The target was a DUF1353 domain-containing protein from Fusobacterium.

Target sequence: MPELDEFNLKYYDGKDFVLEKDYRYMVGEKLIHIPAGFKCDLASVPRVFRNIINTYGDHTKAAVIHDFLYRNGNKIGVTRKEADKVFLAVMKEQGVGFFKRQLMYRAVRTFGMFAYKED

Starting nanobody, numbered sequentially along the chain: QVQLQESGGGLVQAGSSLRLACAATGSTSNFRLEGWYRQAPGKQRGMVAIILSNGRTTYADSVKGRFTISRDNAKNTVYLQMNSLKPEDTATYYCHAIGLEERYYRSSVLYYWGQGTQVTVSS

Predicted complex (target, then binder):
Amino acid sequence: MPELDEFNLKYYDGKDFVLEKDYRYMVGEKLIHIPAGFKCDLASVPRVFRNIINTYGDHTKAAVIHDFLYRNGNKIGVTRKEADKVFLAVMKEQGVGFFKRQLMYRAVRTFGMFAYKED
Amino acid sequence: QVQLQESGGGLVQAGSSLRLACAATGSTSNFRLEGWYRQAPGKQRGMVAIILSNGRTTYADSVKGRFTISRDNAKNTVYLQMNSLKPEDTATYYCHAIGLEERYYRSSVLYYWGQGTQVTVSS
Repeated sequence: MPELDEFNLKYYDGKDFVLEKDYRYMVGEKLIHIPAGFKCDLASVPRVFRNIINTYGDHTKAAVIHDFLYRNGNKIGVTRKEADKVFLAVMKEQGVGFFKRQLMYRAVRTFGMFAYKED
Repeated sequence: QVQLQESGGGLVQAGSSLRLACAATGSTSNFRLEGWYRQAPGKQRGMVAIILSNGRTTYADSVKGRFTISRDNAKNTVYLQMNSLKPEDTATYYCHAIGLEERYYRSSVLYYWGQGTQVTVSS
């Protein structure tokens, strides 16, 4: 896993998440830099998983990174496919069970184009 | 309103040194200088050196040990000291910064680039 920083997330009641420190992750030669203070609501994951996603758990790091990439990935040359692969890879590293991570991965592969920001 | 101004590029012989500077001006709240990227003709823009607000740095493998990034917070300026330059370092060098814009309890990331400064290293 080409992480350059520890992931420091603060959870606010409900589903509001804020990154407390900068987080950097390398995809090939592309630097993903999520700045401290970044807030997200995890909307990039399909709503069939809403009950799981809105609860803090083993999936949360992956979901935050995925939401960042769906909103900002095109600005740094990270495609939707690459963002979805990062989602799966981070879920695996965080210990998300095989069936849970495969279902969530397939869901974003199937439905994510409606959430991925192209411009 | 943030503007990034690079300086210090030029044409030099292999083995020479150059020092790039990037000054940020304008409205700088929620704004962080990130560092330096470069793009050679026919190649993708790639990371060269990054410095975080806590002083942590990251370098591309191709420049590690030869380039040093530093920051003067009082001047809102980052520097790239480039030693032992090689023809392979020939590229346009871009200063980069990241900002946050808050909307409805969520953030948008803003990306700022300088105009670029040319570094050409002859053999």

Every structure and every change in binding described here was computed by a model, and none was measured.

## Round 1: S107H and Y111M

We began in the nanobody's CDR3, with S107H and Y111M. The starting design had no reliable pose, so we couldn't say what either residue touched. The pair was predicted to weaken binding. With the variant also unplaced, the reason was unclear, and the start remained our working design.

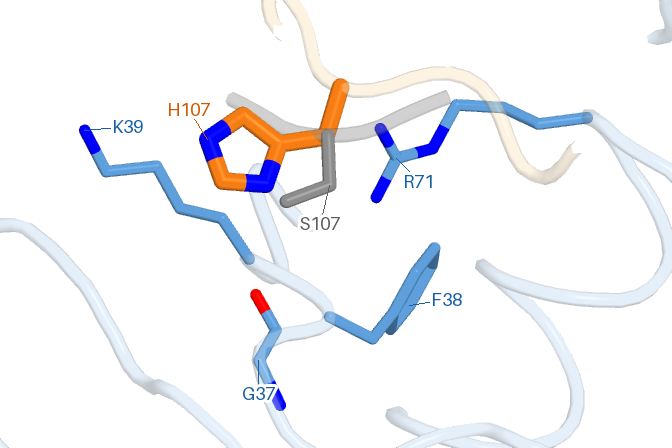
Here is S107H near target F38, K39 and R71, with the old side chain gray, the new one orange and target residues blue. These views use one predicted model apiece and draw its polar contacts as dashes; the text counts only contacts that most of the models share.

## Round 2: T58Y and Y111F

Next, T58Y added an aromatic ring to CDR2, and Y111F removed a hydroxyl from CDR3, both at positions with unknown partners. This was expected to reduce affinity, and no dependable interface emerged to explain why.

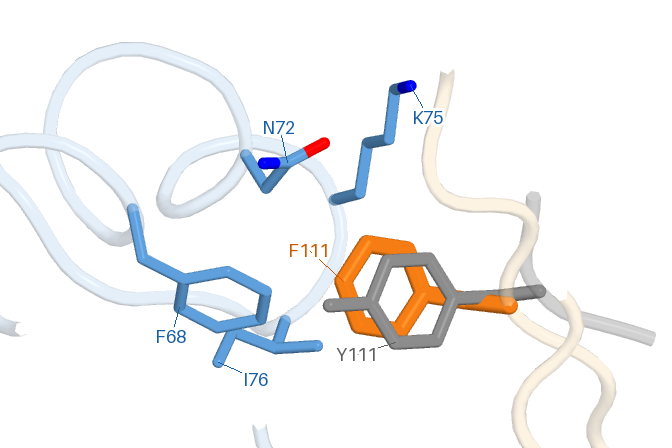
Y111F is shown with target F68, N72, K75 and I76.

## Round 3: R106W and S107H

R106W and S107H put rings on neighboring CDR3 positions, whose contacts were likewise uncertain. Predicted binding weakened, and the pose stayed unresolved. S107H had now featured in two losses, though never alone.

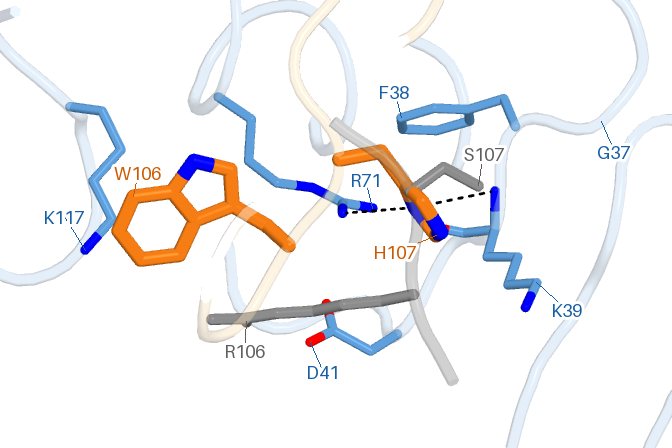
R106W and S107H appear with target F38, K39, D41 and R71.

## Round 4: R32I and R56Y

What about removing positive charge? R32I in CDR1 and R56Y in CDR2 replaced two arginines with no established partners. The mutations were expected to reduce affinity, for reasons the uncertain structures couldn't reveal.

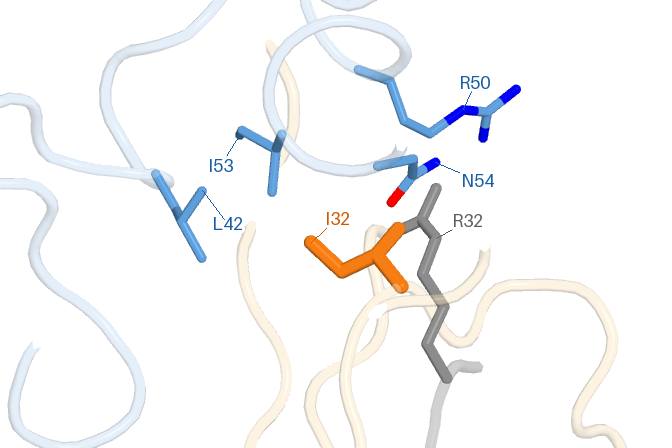
R32I is shown near target L42, R50 and I53, with the old binder laid onto the new pose.

## Round 5: E34M and N54S

E34M traded a CDR1 acid for a hydrophobic side chain, and N54S shortened a polar one in CDR2. Neither had contacts we could trust. The pair was predicted to weaken binding, again without a settled pose.

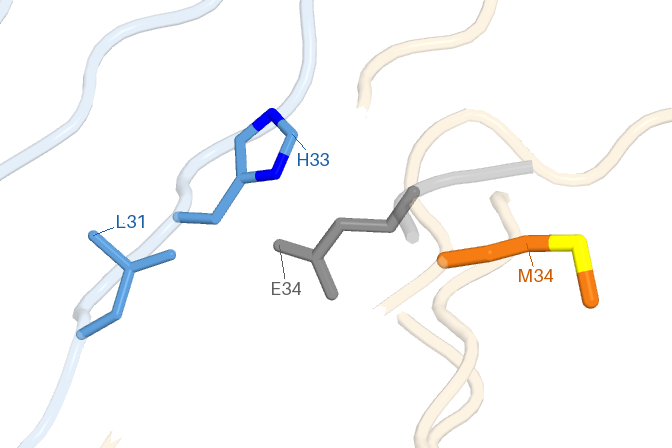
E34M appears beside target L31 and H33.

## Round 6: E34D and Y111W

E34D shortened that same acid, while Y111W enlarged the CDR3 ring, their partners still unknown. Expected affinity fell, with no interface to interpret, and we kept the starting sequence.

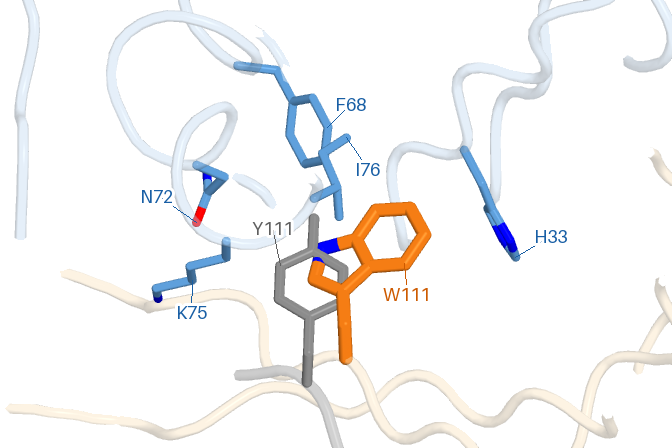
Y111W is drawn with target F68, N72, K75 and I76.

## Round 7: Y105R and S108K

Y105R and S108K brought positive charges to two CDR3 positions with undefined contacts. They were predicted to strengthen binding, and this became the working design.

Now we had a credible pose. Binder R105 formed a salt bridge with target D16, while binder K108 made no lasting contact. The charge pairing was a plausible source of the gain, although the mutations weren't tried separately.

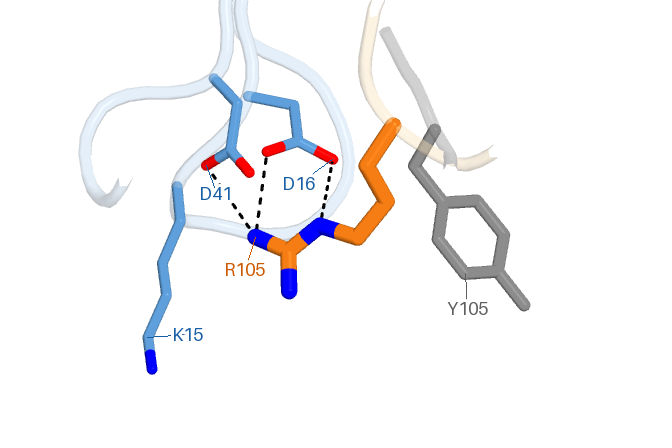
Y105R is shown with target K15, D16 and D41.

## Round 8: L52N and R105K

L52N changed a CDR2 leucine resting against target D22 and R24, and R105K changed the arginine paired with target D16. Together they were expected to reduce affinity sharply, and the pose became uncertain. Asparagine may have packed less well, or lysine, despite keeping the charge, may have lacked arginine's reach and hydrogen-bonding geometry.

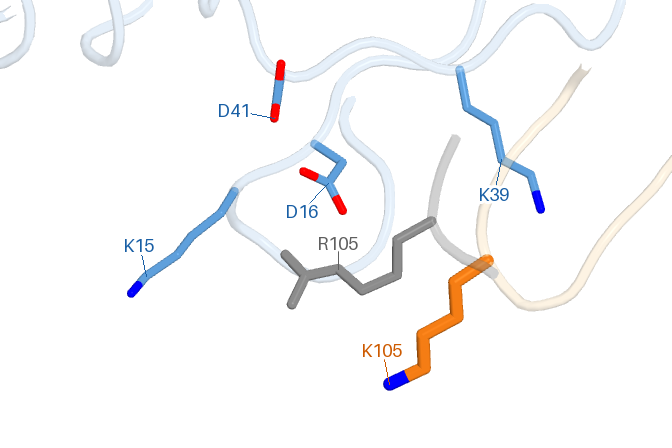
R105K appears with target D16, K39 and D41.

## Round 9: L100A and S107V

In CDR3, L100A trimmed a leucine lying against target P35, G37 and F38. S107V replaced a serine that touched target F38, hydrogen-bonded to the backbone of target K39, and bonded to target R71 through its own backbone.

Predicted binding weakened greatly, and no clear pose survived. Alanine probably left a hydrophobic patch poorly covered, and valine had no hydroxyl to offer. Either could have mattered.

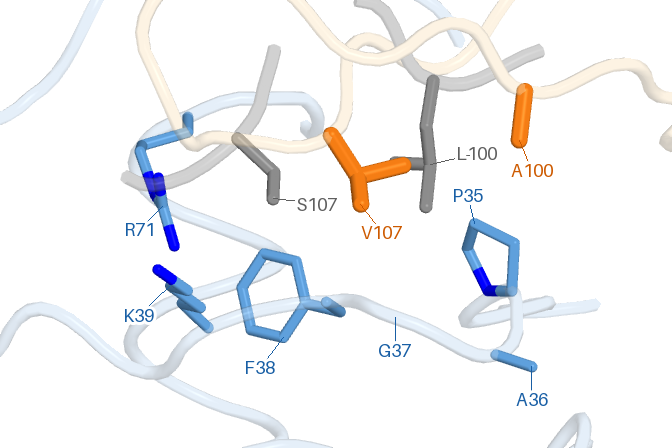
L100A and S107V are shown with target P35, G37, F38 and K39.

## Round 10: S107D and Y111M

S107D put an acid in place of that serine, and Y111M replaced a ring nestled against target K75 and I76. The pair was expected to reduce affinity substantially, leaving no reliable contacts. Charged aspartate cannot donate a hydrogen bond as serine does, and methionine lacks a flat face, so both sites may have suffered.

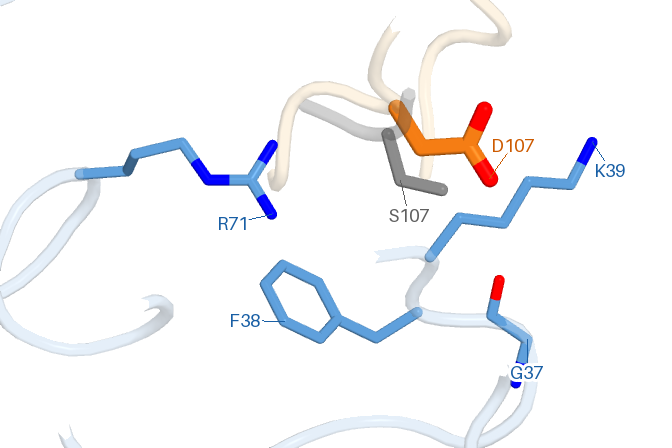
S107D is drawn near target F38, K39 and R71.

## Round 11: R32D and Y111W

R32D reversed a CDR1 charge paired with target D22, while Y111W enlarged the ring beside target K75 and I76. Binding was predicted to be far weaker, and the nanobody could no longer be placed with confidence. Repulsion between the acids was one possible cause, and crowding by tryptophan another.

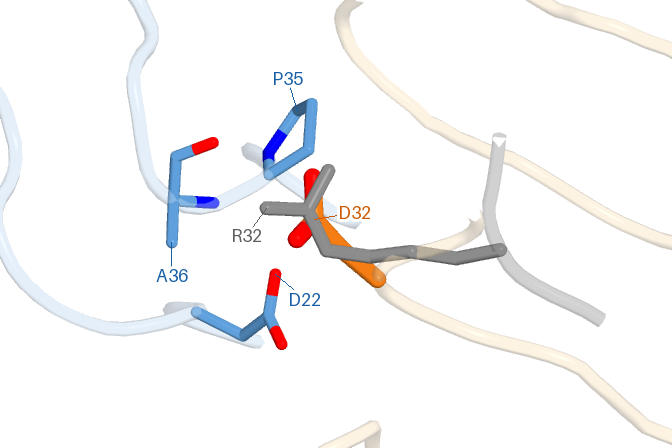
R32D appears with target D22, P35 and A36, with the variant laid onto the earlier pose.

## Round 12: I50Y and V109S

I50Y altered a CDR2 residue touching target L31. V109S altered a CDR3 valine that contacted target P35, F38 and N72, its backbone hydrogen-bonded to target K75. Expected affinity dropped steeply, and the pose was lost. Perhaps tyrosine was too bulky for one hydrophobic contact, or serine too small and polar for the other.

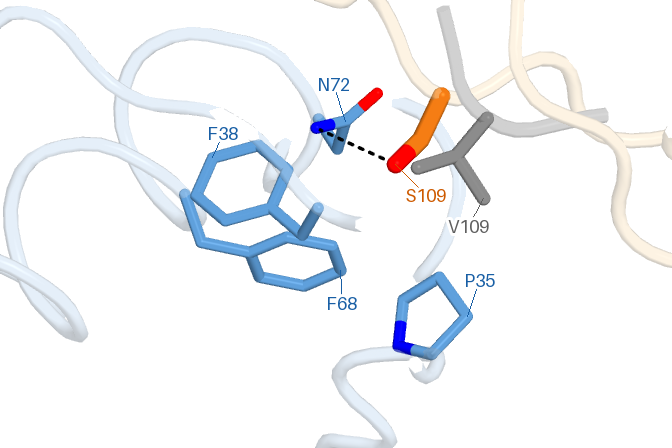
V109S is shown among target P35, F38, F68 and N72.

## Round 13: L100Y and E102Y

L100Y and E102Y placed tyrosines in CDR3, where leucine had covered target P35, G37 and F38 and glutamate had formed a salt bridge with target K39. They were predicted to weaken binding markedly. The new contacts were unresolved, but an oversized ring or the missing charge pair could account for the result.

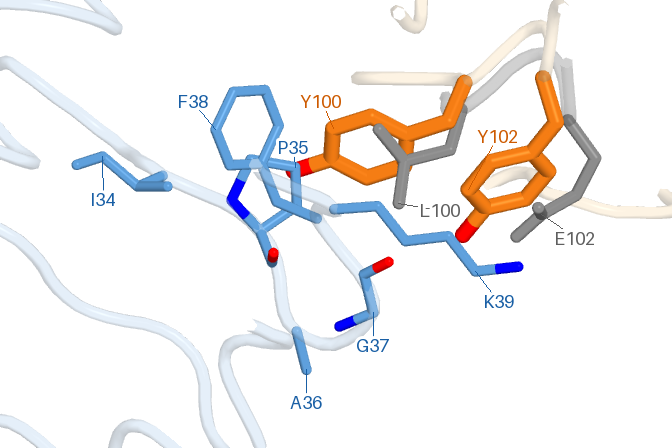
L100Y and E102Y appear near target P35, F38 and K39, with the variant superimposed on the earlier pose.

## Round 14: E34W and R106L

E34W replaced a glutamate that leaned on target H33 and hydrogen-bonded to it. R106L replaced an arginine that only grazed target K39 and R71. This was expected to reduce affinity greatly, and no trustworthy pose remained. Tryptophan may have crowded the histidine, though losing the arginine's charge could also have contributed.

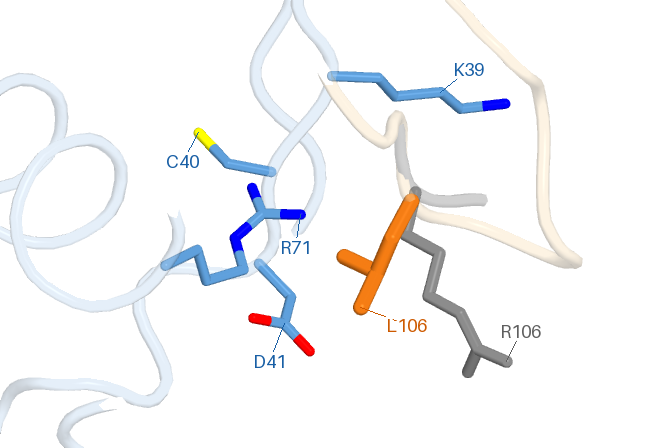
R106L is drawn with target K39, D41 and R71.

## Round 15: L52E and V109L

L52E introduced an acid where leucine met target D22 and R24, and V109L lengthened the side chain against target P35, F38 and N72. Predicted binding was much weaker, with the placement uncertain. Both polar replacements for binder L52 had now lost, as had both replacements for binder V109. That suggested a need for closely fitting hydrophobic residues, though each mutation had a companion.

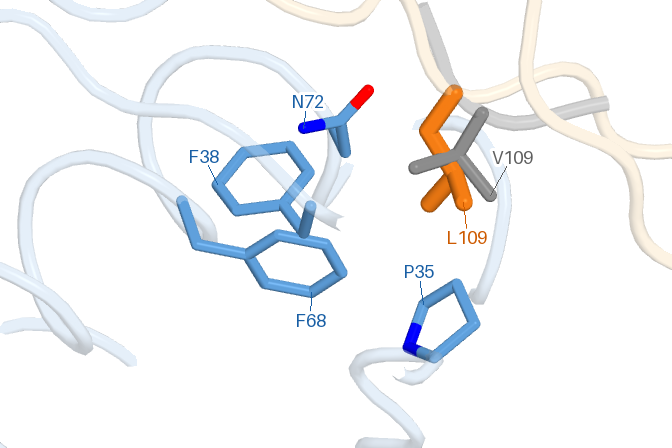
V109L appears among target P35, F38, F68 and N72.

## Round 16: R56S and I98Q

R56S removed a CDR2 arginine that bonded to the backbone of target L4 and paired with target D5, but also sat near the positive target R24. I98Q replaced a CDR3 isoleucine touching target H33 and P35. The pair was expected to enhance affinity, and both joined the working design.

Binder S56 hydrogen-bonded to target R24, while binder Q98 stayed against target H33 and bonded to its backbone. Elsewhere, binder R106 gained contact with target S44, and binder Y111 with target N72. Relieved repulsion and new hydrogen bonds may together have outweighed the lost salt bridge.

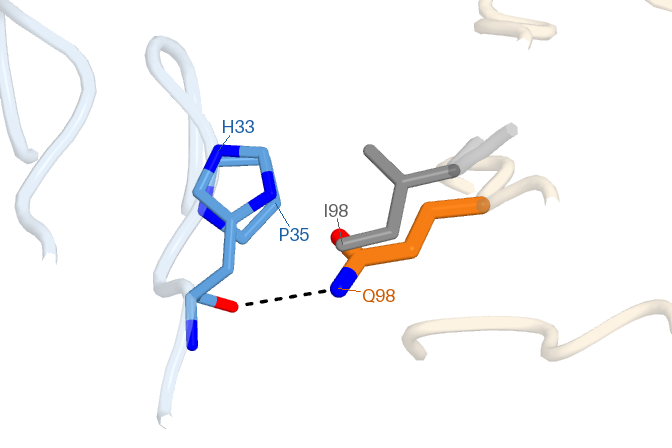
I98Q is shown beside target H33 and P35.

## Round 17: L100W and S107E

L100W enlarged the leucine on target P35, G37 and F38. S107E replaced the serine that touched target F38 and held the backbone of target K39 through both its hydroxyl and its own backbone. The mutations were predicted to weaken binding severely, and the pose became unreliable. As with earlier substitutions here, the likeliest reading was a poorer fit, disrupted hydrogen bonding, or both.

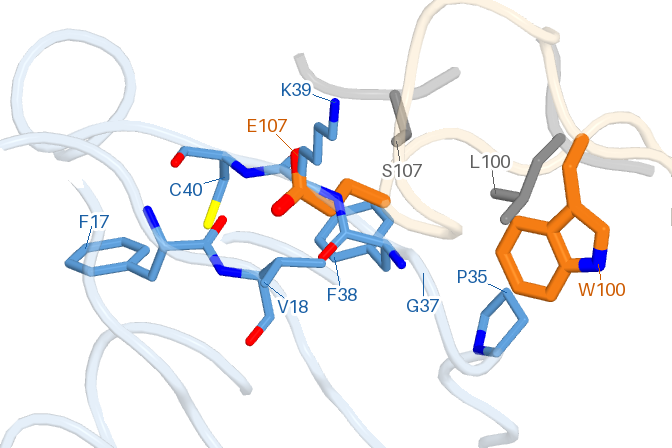
L100W and S107E appear with target P35, F38 and K39, with the variant laid onto the earlier pose.

## Round 18: L33S and R103G

L33S in CDR1 and R103G in CDR3 shrank two residues with no persistent target contact. They were predicted to strengthen binding greatly, and both were kept.

Binder S33 now hydrogen-bonded to target H33, while binder G103 just brushed target K39. Other contacts shifted too. Binder R32 met target P35, binder Y37 bonded to the backbone of target L31, and binder T58 settled against that leucine. Meanwhile, binder E34 and S56 lost their hydrogen bonds to target H33 and R24, respectively, and binder V109 left target P35. Serine's new bond and glycine's flexibility may have allowed a better seating, but we couldn't divide the credit.

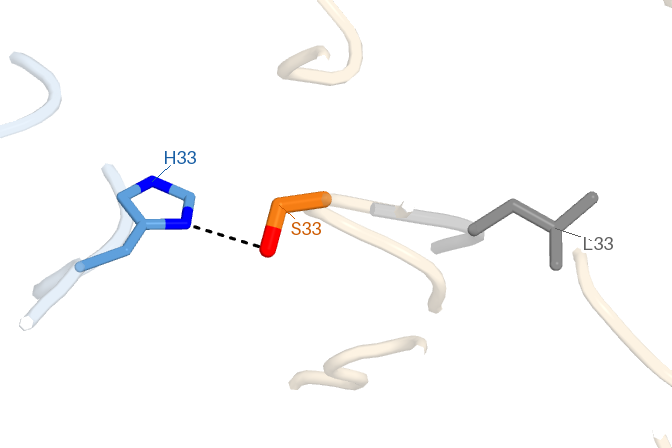
L33S is shown with target H33, with the old binder laid onto the new pose.

## What the predictions favored

The best design overall carried L33S, R56S, I98Q, R103G, Y105R and S108K. It had a confidently modelled interface and was predicted to bind far more strongly than the start.

Final sequence: QVQLQESGGGLVQAGSSLRLACAATGSTSNFRSEGWYRQAPGKQRGMVAIILSNGSTTYADSVKGRFTISRDNAKNTVYLQMNSLKPEDTATYYCHAQGLEEGYRRSKVLYYWGQGTQVTVSS

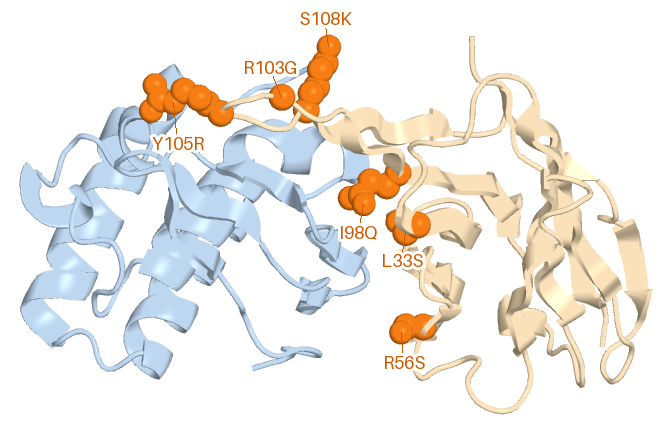
The whole final complex shows the target in pale blue and the binder in pale orange, with side chains that differ from the start as orange spheres.

So what did this target want? The predictions favored medium-sized hydrophobic side chains: binder L100 and V109 around target F38, binder I50 on target L31, and binder L52 against target D22, R24 and H33. The binder's aromatic Y111 and framework W113 covered target I76, while its framework Y37, Q44 and M47 engaged the target stretch from M26 to L31.

Around that packing, they favored neutral hydrogen-bonding groups: binder S33 and Q98 at target H33, binder T58 at target R24, and the small binder S107 along the backbone of target K39. Arginine suited the acidic patch, where binder R105 paired with target D16 and D41, and binder R106 with target D41.

Because mutations always came in pairs, the cautions were inferences. The predictions argued against resizing binder positions 50, 100 and 109, making position 52 polar, or replacing the serine at 107 or the tyrosine at 111. They also favored keeping acids away from target D22, and keeping the arginines that faced target D16 and D41.